The surface covered by the binder spanned helices, strands and loops of C-type lectin BfL-2-like isoform X1, from the snail Physella acuta.

Target sequence: METVACWKKFMVTEDKNSTQHHQTVSATCISPTAVKFGNRCFQVFDTPLSWDKADETCSAFTKRRELAKFSTWDELYFLNILQRLHGYKEMWLGANDPTHDGKWVWQDGTIANLSSLWSPNEPNNADGDEYCLEIFSDGKLNDESCNRLRPFVCMELTG

The starting design was a 65-residue minibinder that could not be placed reliably on the target.

Starting sequence: VTEEEFEKYVKELVALILRRKERGEDVPNLSFSKGGIPIDGDLNSMSEKELEEYIREMLRELLER

Predicted starting complex, target first:
């Protein structure tokens, strides 16, 4: 009878139980254009930028946003769905190889364990300057020159 | 993105969620904004039909941005 209407009531911000569930952290992303998946809020940016400029853009409005990290296969799969939805062939993710020795790290300093996720024969450092992480539309990872311009995805740290 | 591709992505995400539910694993919560209003999804309590409708609406909103 009115089960579908429950979602629409939440849409109109009816003040039934909107703020009393303290066991649930904020369900809403800070950015109104972000989408929440699990504990992470992701926001895709269509503007192609270098890796450094993309990361700078993520943090420009809040220090609690950075280029996207994933910790699970489900998160990677979701990011790939967002990528394909927007038609991007390549998209920046938030890992790089800052010491140029094949040790990839996320922007929060944690080690990125990418060994099983690379596209075939990658990372190959083909041009001798490929130290930034991108995802291909088939879901596989690639090392790429940080100066290439790519669309990108930011993630909010929920707090 | 074609209508065929869009529906494919809806089905892919629905399948991901259903597989986790069938295995008894934690299912990620979803939330998106429509017209500035947050639409939260408690995916564990949704039927398959409700999930498909929620995912389709979410992806449609994301595509139009």
């Amino acid at each position: 009878m009115e089960t579908v209407a429950c979602w629409k009531k939440f849409m109109v911000t009816e003040d039934k139980n909107s703020t009393q569930h303290h066991q649930t952290v904020s369900a809403t992303c800070i950015s109104p254009t972000a989408v929440k998946f699990g504990n992470r809020c992701f926001q895709v940016f269509d503007t192609p930028l270098s890796w450094d400029k993309a990361d700078e853009t993520c943090s420009a409005f809040t220090k609690r946003r950075e280029l996207a990290k994933f910790s699970t296969w489900d998160e990677l799969y979701f990011l790939n769905i967002l990528q394909r939805l927007h038609g991007y062939k390549e998209m920046w993710l938030g890992a790089n190889d800052p010491t140029h020795d094949g040790k990839w790290v996320w922007q929060d300093g944690t080690i990125a364990n990418l060994s099983s996720l690379w596209s075939p024969n990658e990372p190959n450092n083909a041009d001798g300057d490929e130290y930034c992480l991108e995802i291909f539309s088939d879901g596989k990872l690639n090392d790429e020159s940080c100066n290439r311009l790519r669309p990108f995805v930011c993630m909010e740290l929920t707090g | 993105v074609t209508e065929e591709e869009f529906e494919k992505y809806v089905k892919e995400l629905v399948a991901l969620i259903l597989r986790r539910k069938e295995r008894g694993e934690d299912v990620p919560n979803l939330s998106f904004s429509k017209g500035g209003i947050p639409i939260d999804g408690d995916l564990n309590s949704m039927s398959e039909k409700e999930l498909e409708e929620y995912i389709r609406e979410m992806l449609r909103e994301l595509l139009e941005r």

All structures and binding effects described here were computed, not measured in a laboratory. Each candidate was made from, and compared with, the parent sequence, meaning the best binder up to that point.

Per the model, Pro38 to Val probably enhanced recognition of the target greatly. The binder now had a defined pose, with Val38, in its second strand, resting against target Thr28. Valine suits a strand, whereas proline restricts the backbone and lacks an amide hydrogen, so the benefit may have come as much from the fold as from the contact. This candidate became the parent sequence.

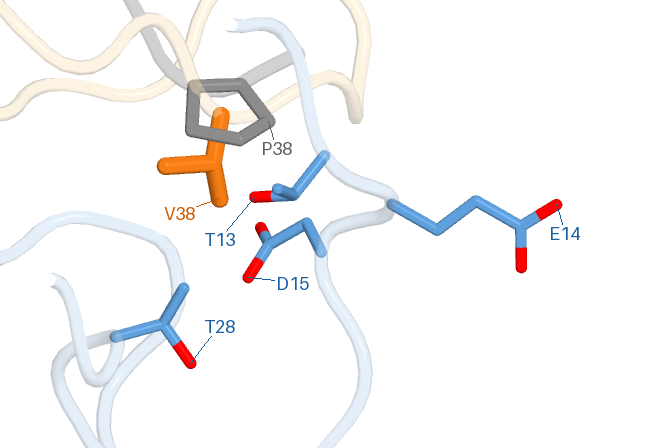
Pro38 to Val is shown near target Thr13, Glu14, Asp15 and Thr28, with the old side chain gray, the new one orange and target residues blue. Here and below, any dashes link polar atoms that lie close in one sampled model; the description keeps to bonds found in a majority of the models.

With Tyr9 to Phe and Glu12 to Ser, predicted affinity fell far below that of the parent sequence. In the binder's first helix, Tyr9 had lain against target Arg84 and Leu85, while Glu12 had formed a hydrogen bond to target Tyr77 and a salt bridge to Arg84. No reliable pose remained. Serine lacks glutamate's reach and charge, a plausible cause, although loss of the tyrosine hydroxyl was not tested separately.

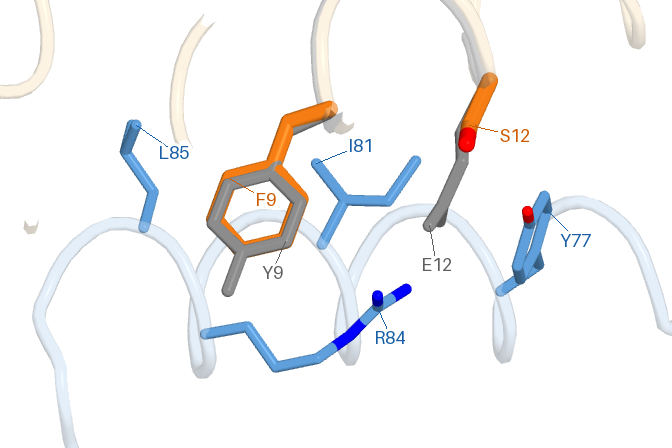
Tyr9 to Phe and Glu12 to Ser are laid onto the earlier pose beside target Tyr77, Ile81, Arg84 and Leu85.

The call for Pro28 to Gly with Gly36 to Pro was that predicted binding was sharply down. Both were loop positions: Pro28 had touched target Phe37, and Gly36 had made no lasting contact. The candidate could not be placed with confidence. Loosening one loop or stiffening the other may have disturbed the neighboring strands.

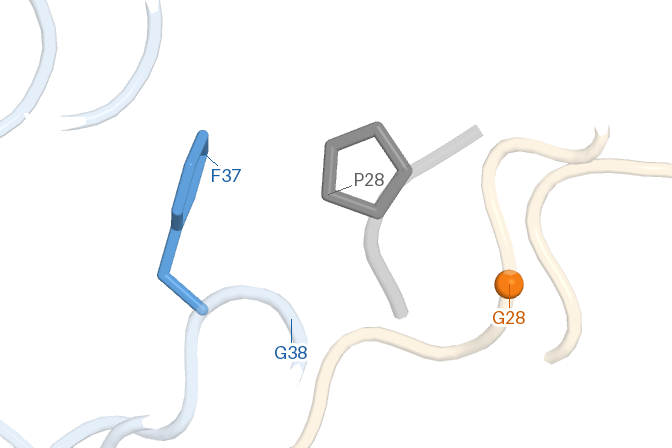
Pro28 to Gly is laid onto the earlier pose near target Phe37 and Gly38.

According to the model, Leu30 to Asn probably impaired recognition severely. Leu30, in the binder's first strand, had leaned on target Phe37, and with asparagine no dependable pose emerged. A polar amide was presumably a poor partner for that aromatic ring.

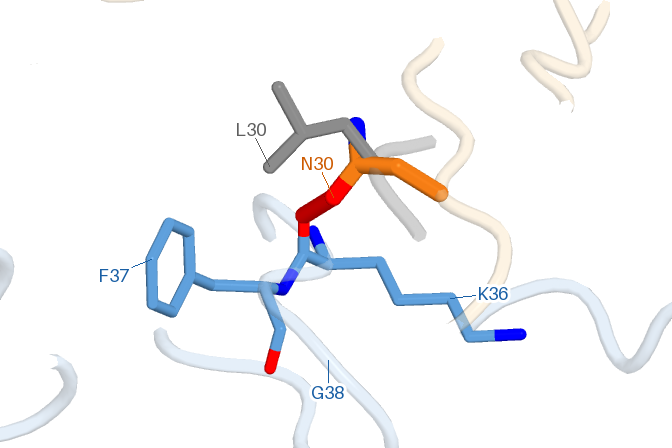
Leu30 to Asn is shown with target Lys36, Phe37 and Gly38.

After Pro28 to Ala and Glu57 to Ala, predicted affinity was roughly retained. The binder's loop position 28 lost its contact with target Phe37, and position 57, in the second helix, lost target Trp7. Other contacts came and went, and the gains, including binder Arg20 against target Phe37 and a salt bridge from binder Arg23 to target Asp74, may have compensated. Proline thus appeared dispensable at position 28, but neither change was kept.

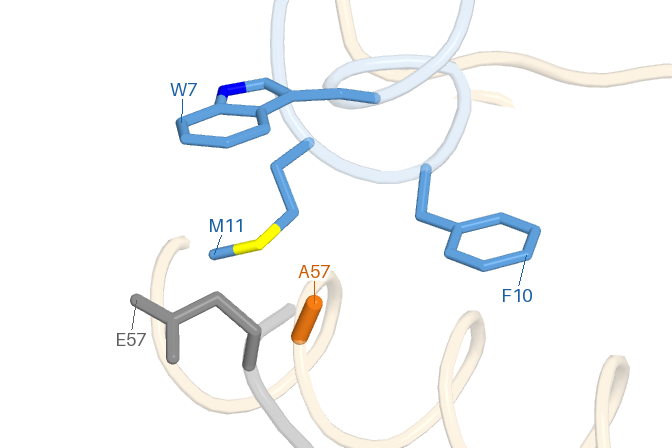
Glu57 to Ala is shown with target Trp7, Phe10 and Met11.

Per the model, Tyr54 to Arg probably impaired recognition. The tyrosine, in the second helix, had rested against target Phe10. Arginine found no stable partner, the pose moved, and binder Val38 left target Thr28. A flexible, charged side chain was likely a poor substitute for a ring beside phenylalanine.

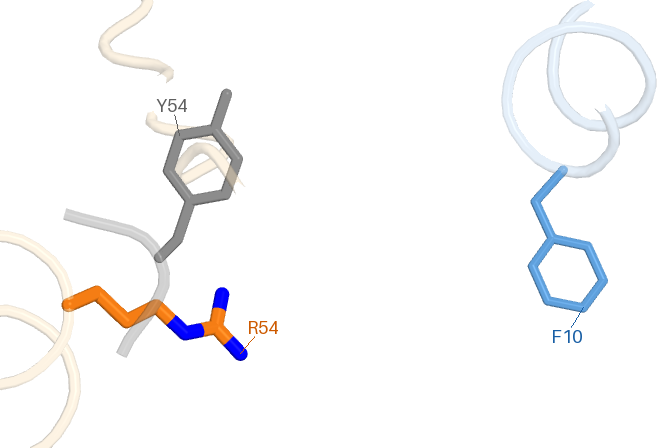
Tyr54 to Arg is shown beside target Phe10.

With Glu12 to Asp and Glu50 to Trp, computed affinity was greatly diminished. Glu50, in the second helix, had touched target Cys6 and paired with target Lys9, and the candidate had no trustworthy pose. Aspartate kept the charge at position 12 but may have been too short for target Tyr77 and Arg84. The bulky tryptophan could also have been responsible.

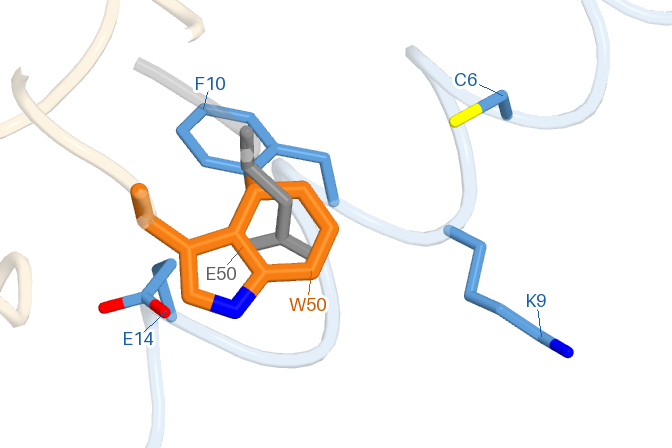
Glu50 to Trp is shown with target Cys6, Lys9, Phe10 and Glu14.

For Leu13 to Met with Arg65 to Gln, the call was that modelled binding was down. Met13, in the first helix, kept leucine's contacts with target Phe78 and Ile81. Gln65, at the binder's end, stayed against target Thr33 and hydrogen-bonded to its backbone, while binder Ser31 lost its packing against target Lys36. These modest differences did not clearly explain the decline.

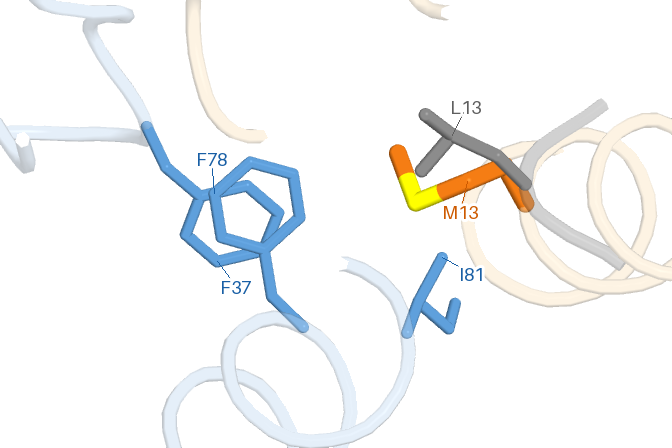
Leu13 to Met is shown with target Phe37, Phe78 and Ile81.

In the model, Ser31 to Phe probably weakened recognition. Either residue, in the first strand, lay against target Lys36 and shared a backbone-to-backbone hydrogen bond with it. The ring gained no new partner, and the contacts left the loss unexplained.

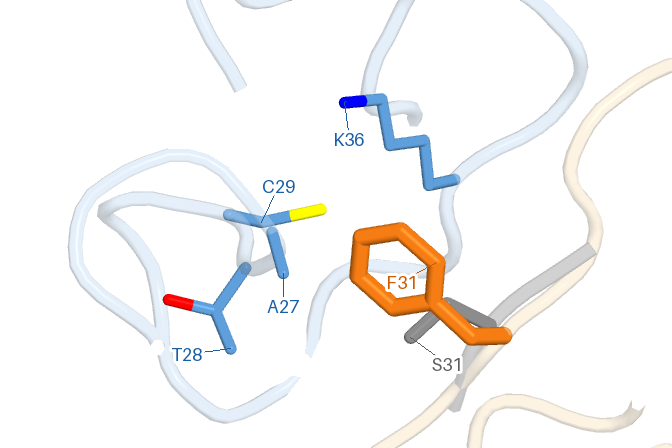
Ser31 to Phe is shown with target Ala27, Thr28, Cys29 and Lys36.

Leu30 to Phe left predicted affinity diminished versus the parent sequence. The ring kept the strand's contact with target Phe37 and also reached Phe78, so touching more of the target was no guarantee of improvement. Together with the asparagine result, this suggested a site suited to a nonpolar side chain of leucine's size and shape.

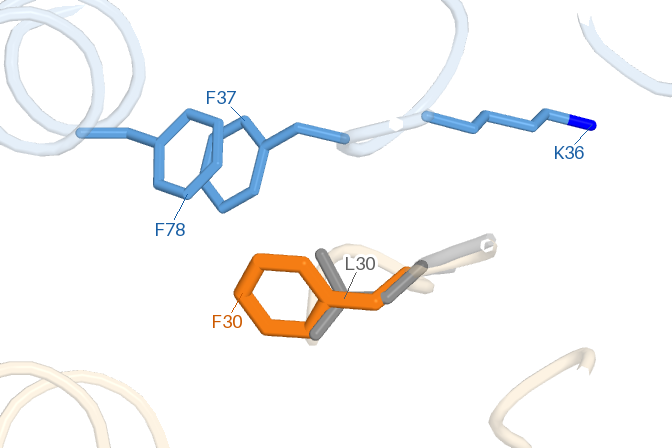
Leu30 to Phe is shown with target Lys36, Phe37 and Phe78.

The call for Glu50 to Lys was that predicted binding was essentially flat. Reversing the charge removed the salt bridge to target Lys9 and the contact with target Cys6, and the pose shifted. That bridge therefore seemed expendable, which pointed to Asp12 or tryptophan's bulk in the earlier paired change. The parent sequence stayed as it was.

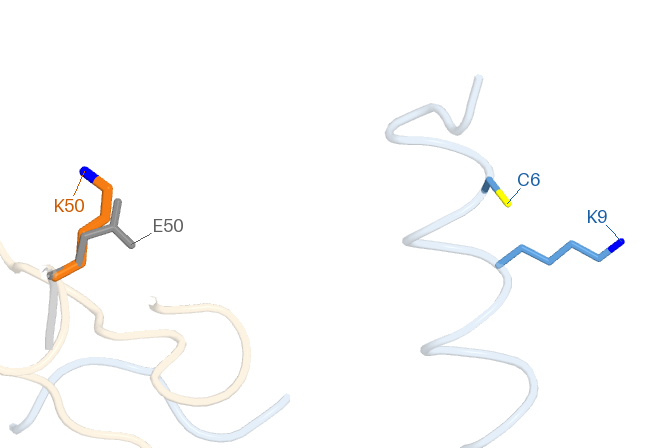
Glu50 to Lys is shown with target Cys6 and Lys9.

Per the model, Tyr9 to Leu probably enhanced recognition. From the first helix, leucine kept the contacts with target Arg84 and Leu85 and added Ile81, although binder Leu16 lost touch with target Phe37. A compact aliphatic side chain may have nested better against this largely nonpolar face of the target helix. The change was carried forward.

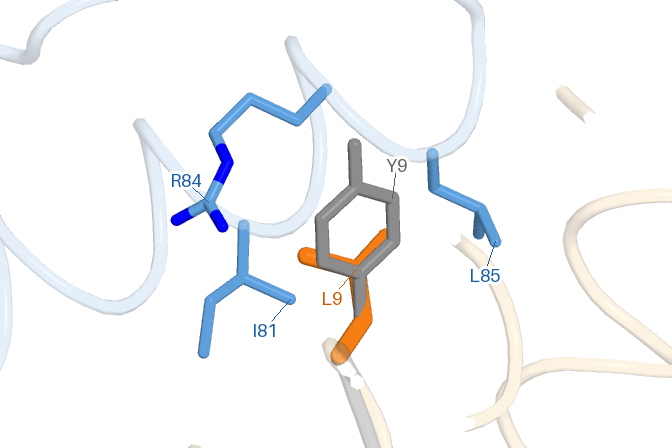
Tyr9 to Leu is shown with target Ile81, Arg84 and Leu85.

With Met58 to Arg, expected affinity dropped far below that of the parent sequence. Methionine, in the second helix, had fitted against target Val35 and Phe78; arginine held neither, and the binder shifted. The cost of burying a charge among nonpolar side chains was the likely reason.

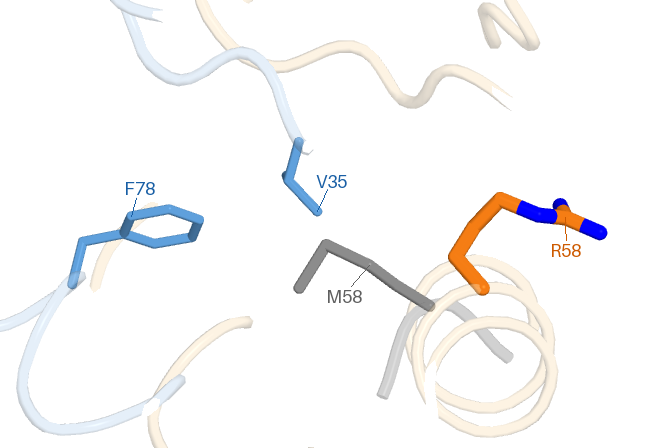
Met58 to Arg is shown with target Val35 and Phe78.

For Gly41 to Pro with Leu59 to Tyr, the call was that predicted binding was up. Pro41 brought a previously unengaged loop position against target Phe10, and Tyr59, in the second helix, kept target Leu85 while adding Ile81. Binder Leu63 also gained target His86, while binder Leu30 lost target Phe37. A stiffer loop or broader nonpolar coverage could have helped, but neither change was tested alone. Both entered the parent sequence.

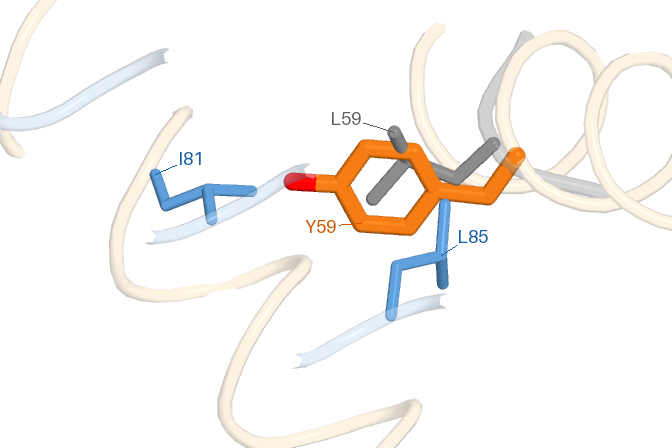
Leu59 to Tyr is shown with target Ile81 and Leu85, the old binder laid onto the new pose.

According to the model, Leu63 to Phe probably impaired recognition. Near the end of the second helix, leucine had touched target Leu85 and His86, whereas phenylalanine kept only Leu85. The rigid ring perhaps fitted poorly there, and the return of binder Leu30 to target Phe37 did not make up for it.

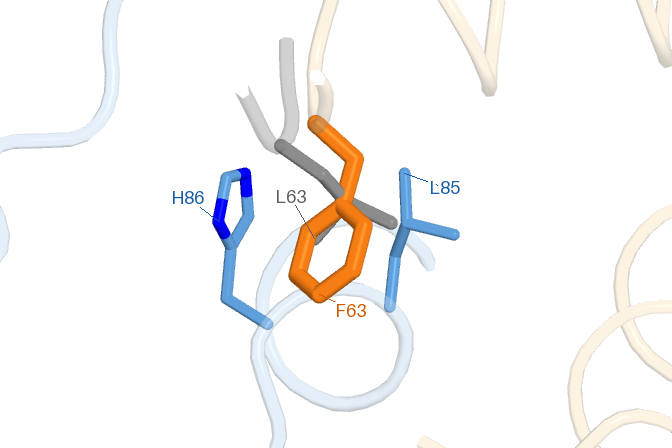
Leu63 to Phe is shown with target Leu85 and His86.

After Lys34 to Phe, computed affinity was lower than that of the parent sequence. The lysine, in the first strand, had had no regular partner on the target. Phenylalanine reached target Glu2 and Trp7, and further contacts appeared as the pose moved. These gains did not explain the outcome, though the shifted pose may have fitted less well overall.

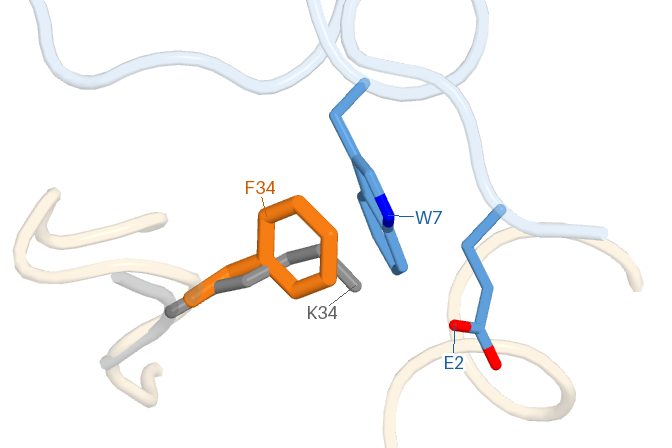
Lys34 to Phe is shown with target Glu2 and Trp7.

The call for Ile39 to Val with Arg65 to Gln was that modelled binding was about flat. Val39, in the second strand, kept target Met11 and added Trp7. Gln65 still touched target Thr33 but lacked the hydrogen bond that arginine made to its backbone in this parent sequence. The effects may have been small or offsetting, and neither change was kept.

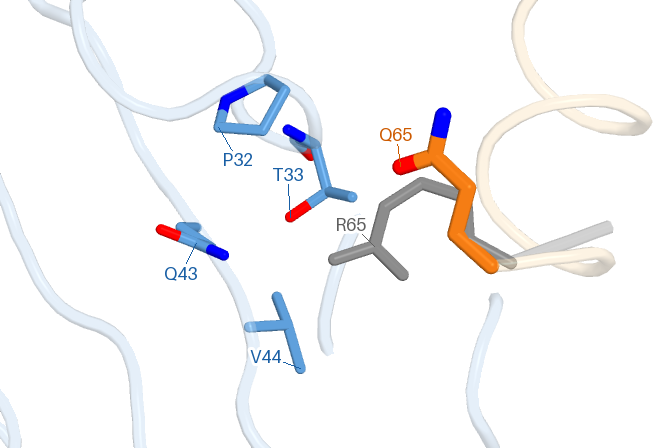
Arg65 to Gln is shown with target Pro32, Thr33, Gln43 and Val44.

The best design overall carried Pro38 to Val, Tyr9 to Leu, Gly41 to Pro and Leu59 to Tyr. It was predicted to bind far better than the starting design, with a confidently modelled interface.

Final sequence: VTEEEFEKLVKELVALILRRKERGEDVPNLSFSKGGIVIDPDLNSMSEKELEEYIREMYRELLER

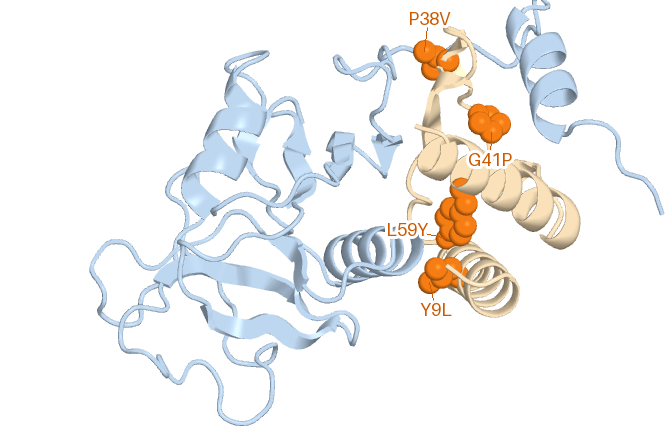
The final complex is shown with the target pale blue, the binder pale orange and the side chains that differ from the start as orange spheres.

The predictions favored nonpolar coverage of target Phe78, Ile81 and Leu85, supplied by leucines at binder positions 9, 13, 30, 62 and 63. Beside that patch, binder Glu12 engaged target Tyr77 and Arg84, and binder Arg20 paired with target Asp74; glutamate looked worth keeping at position 12, though it was never changed alone. Binder Asn29 and Ser31 made backbone hydrogen bonds with target Gly38 and Lys36. The model also preferred a strand-forming valine at binder position 38 and, as a pair, Pro41 against target Phe10 and Tyr59 against target Ile81 and Leu85.

The predictions disfavored asparagine at binder position 30, phenylalanine at 30, 31, 34 or 63, and the combination of glycine at 28 with proline at 36. They also disfavored arginine at 54 or 58, even though neither position held a steady target contact in the final complex. Charge mattered little at position 50. Overall, they rewarded well-fitted nonpolar side chains more than added bulk or additional contacts.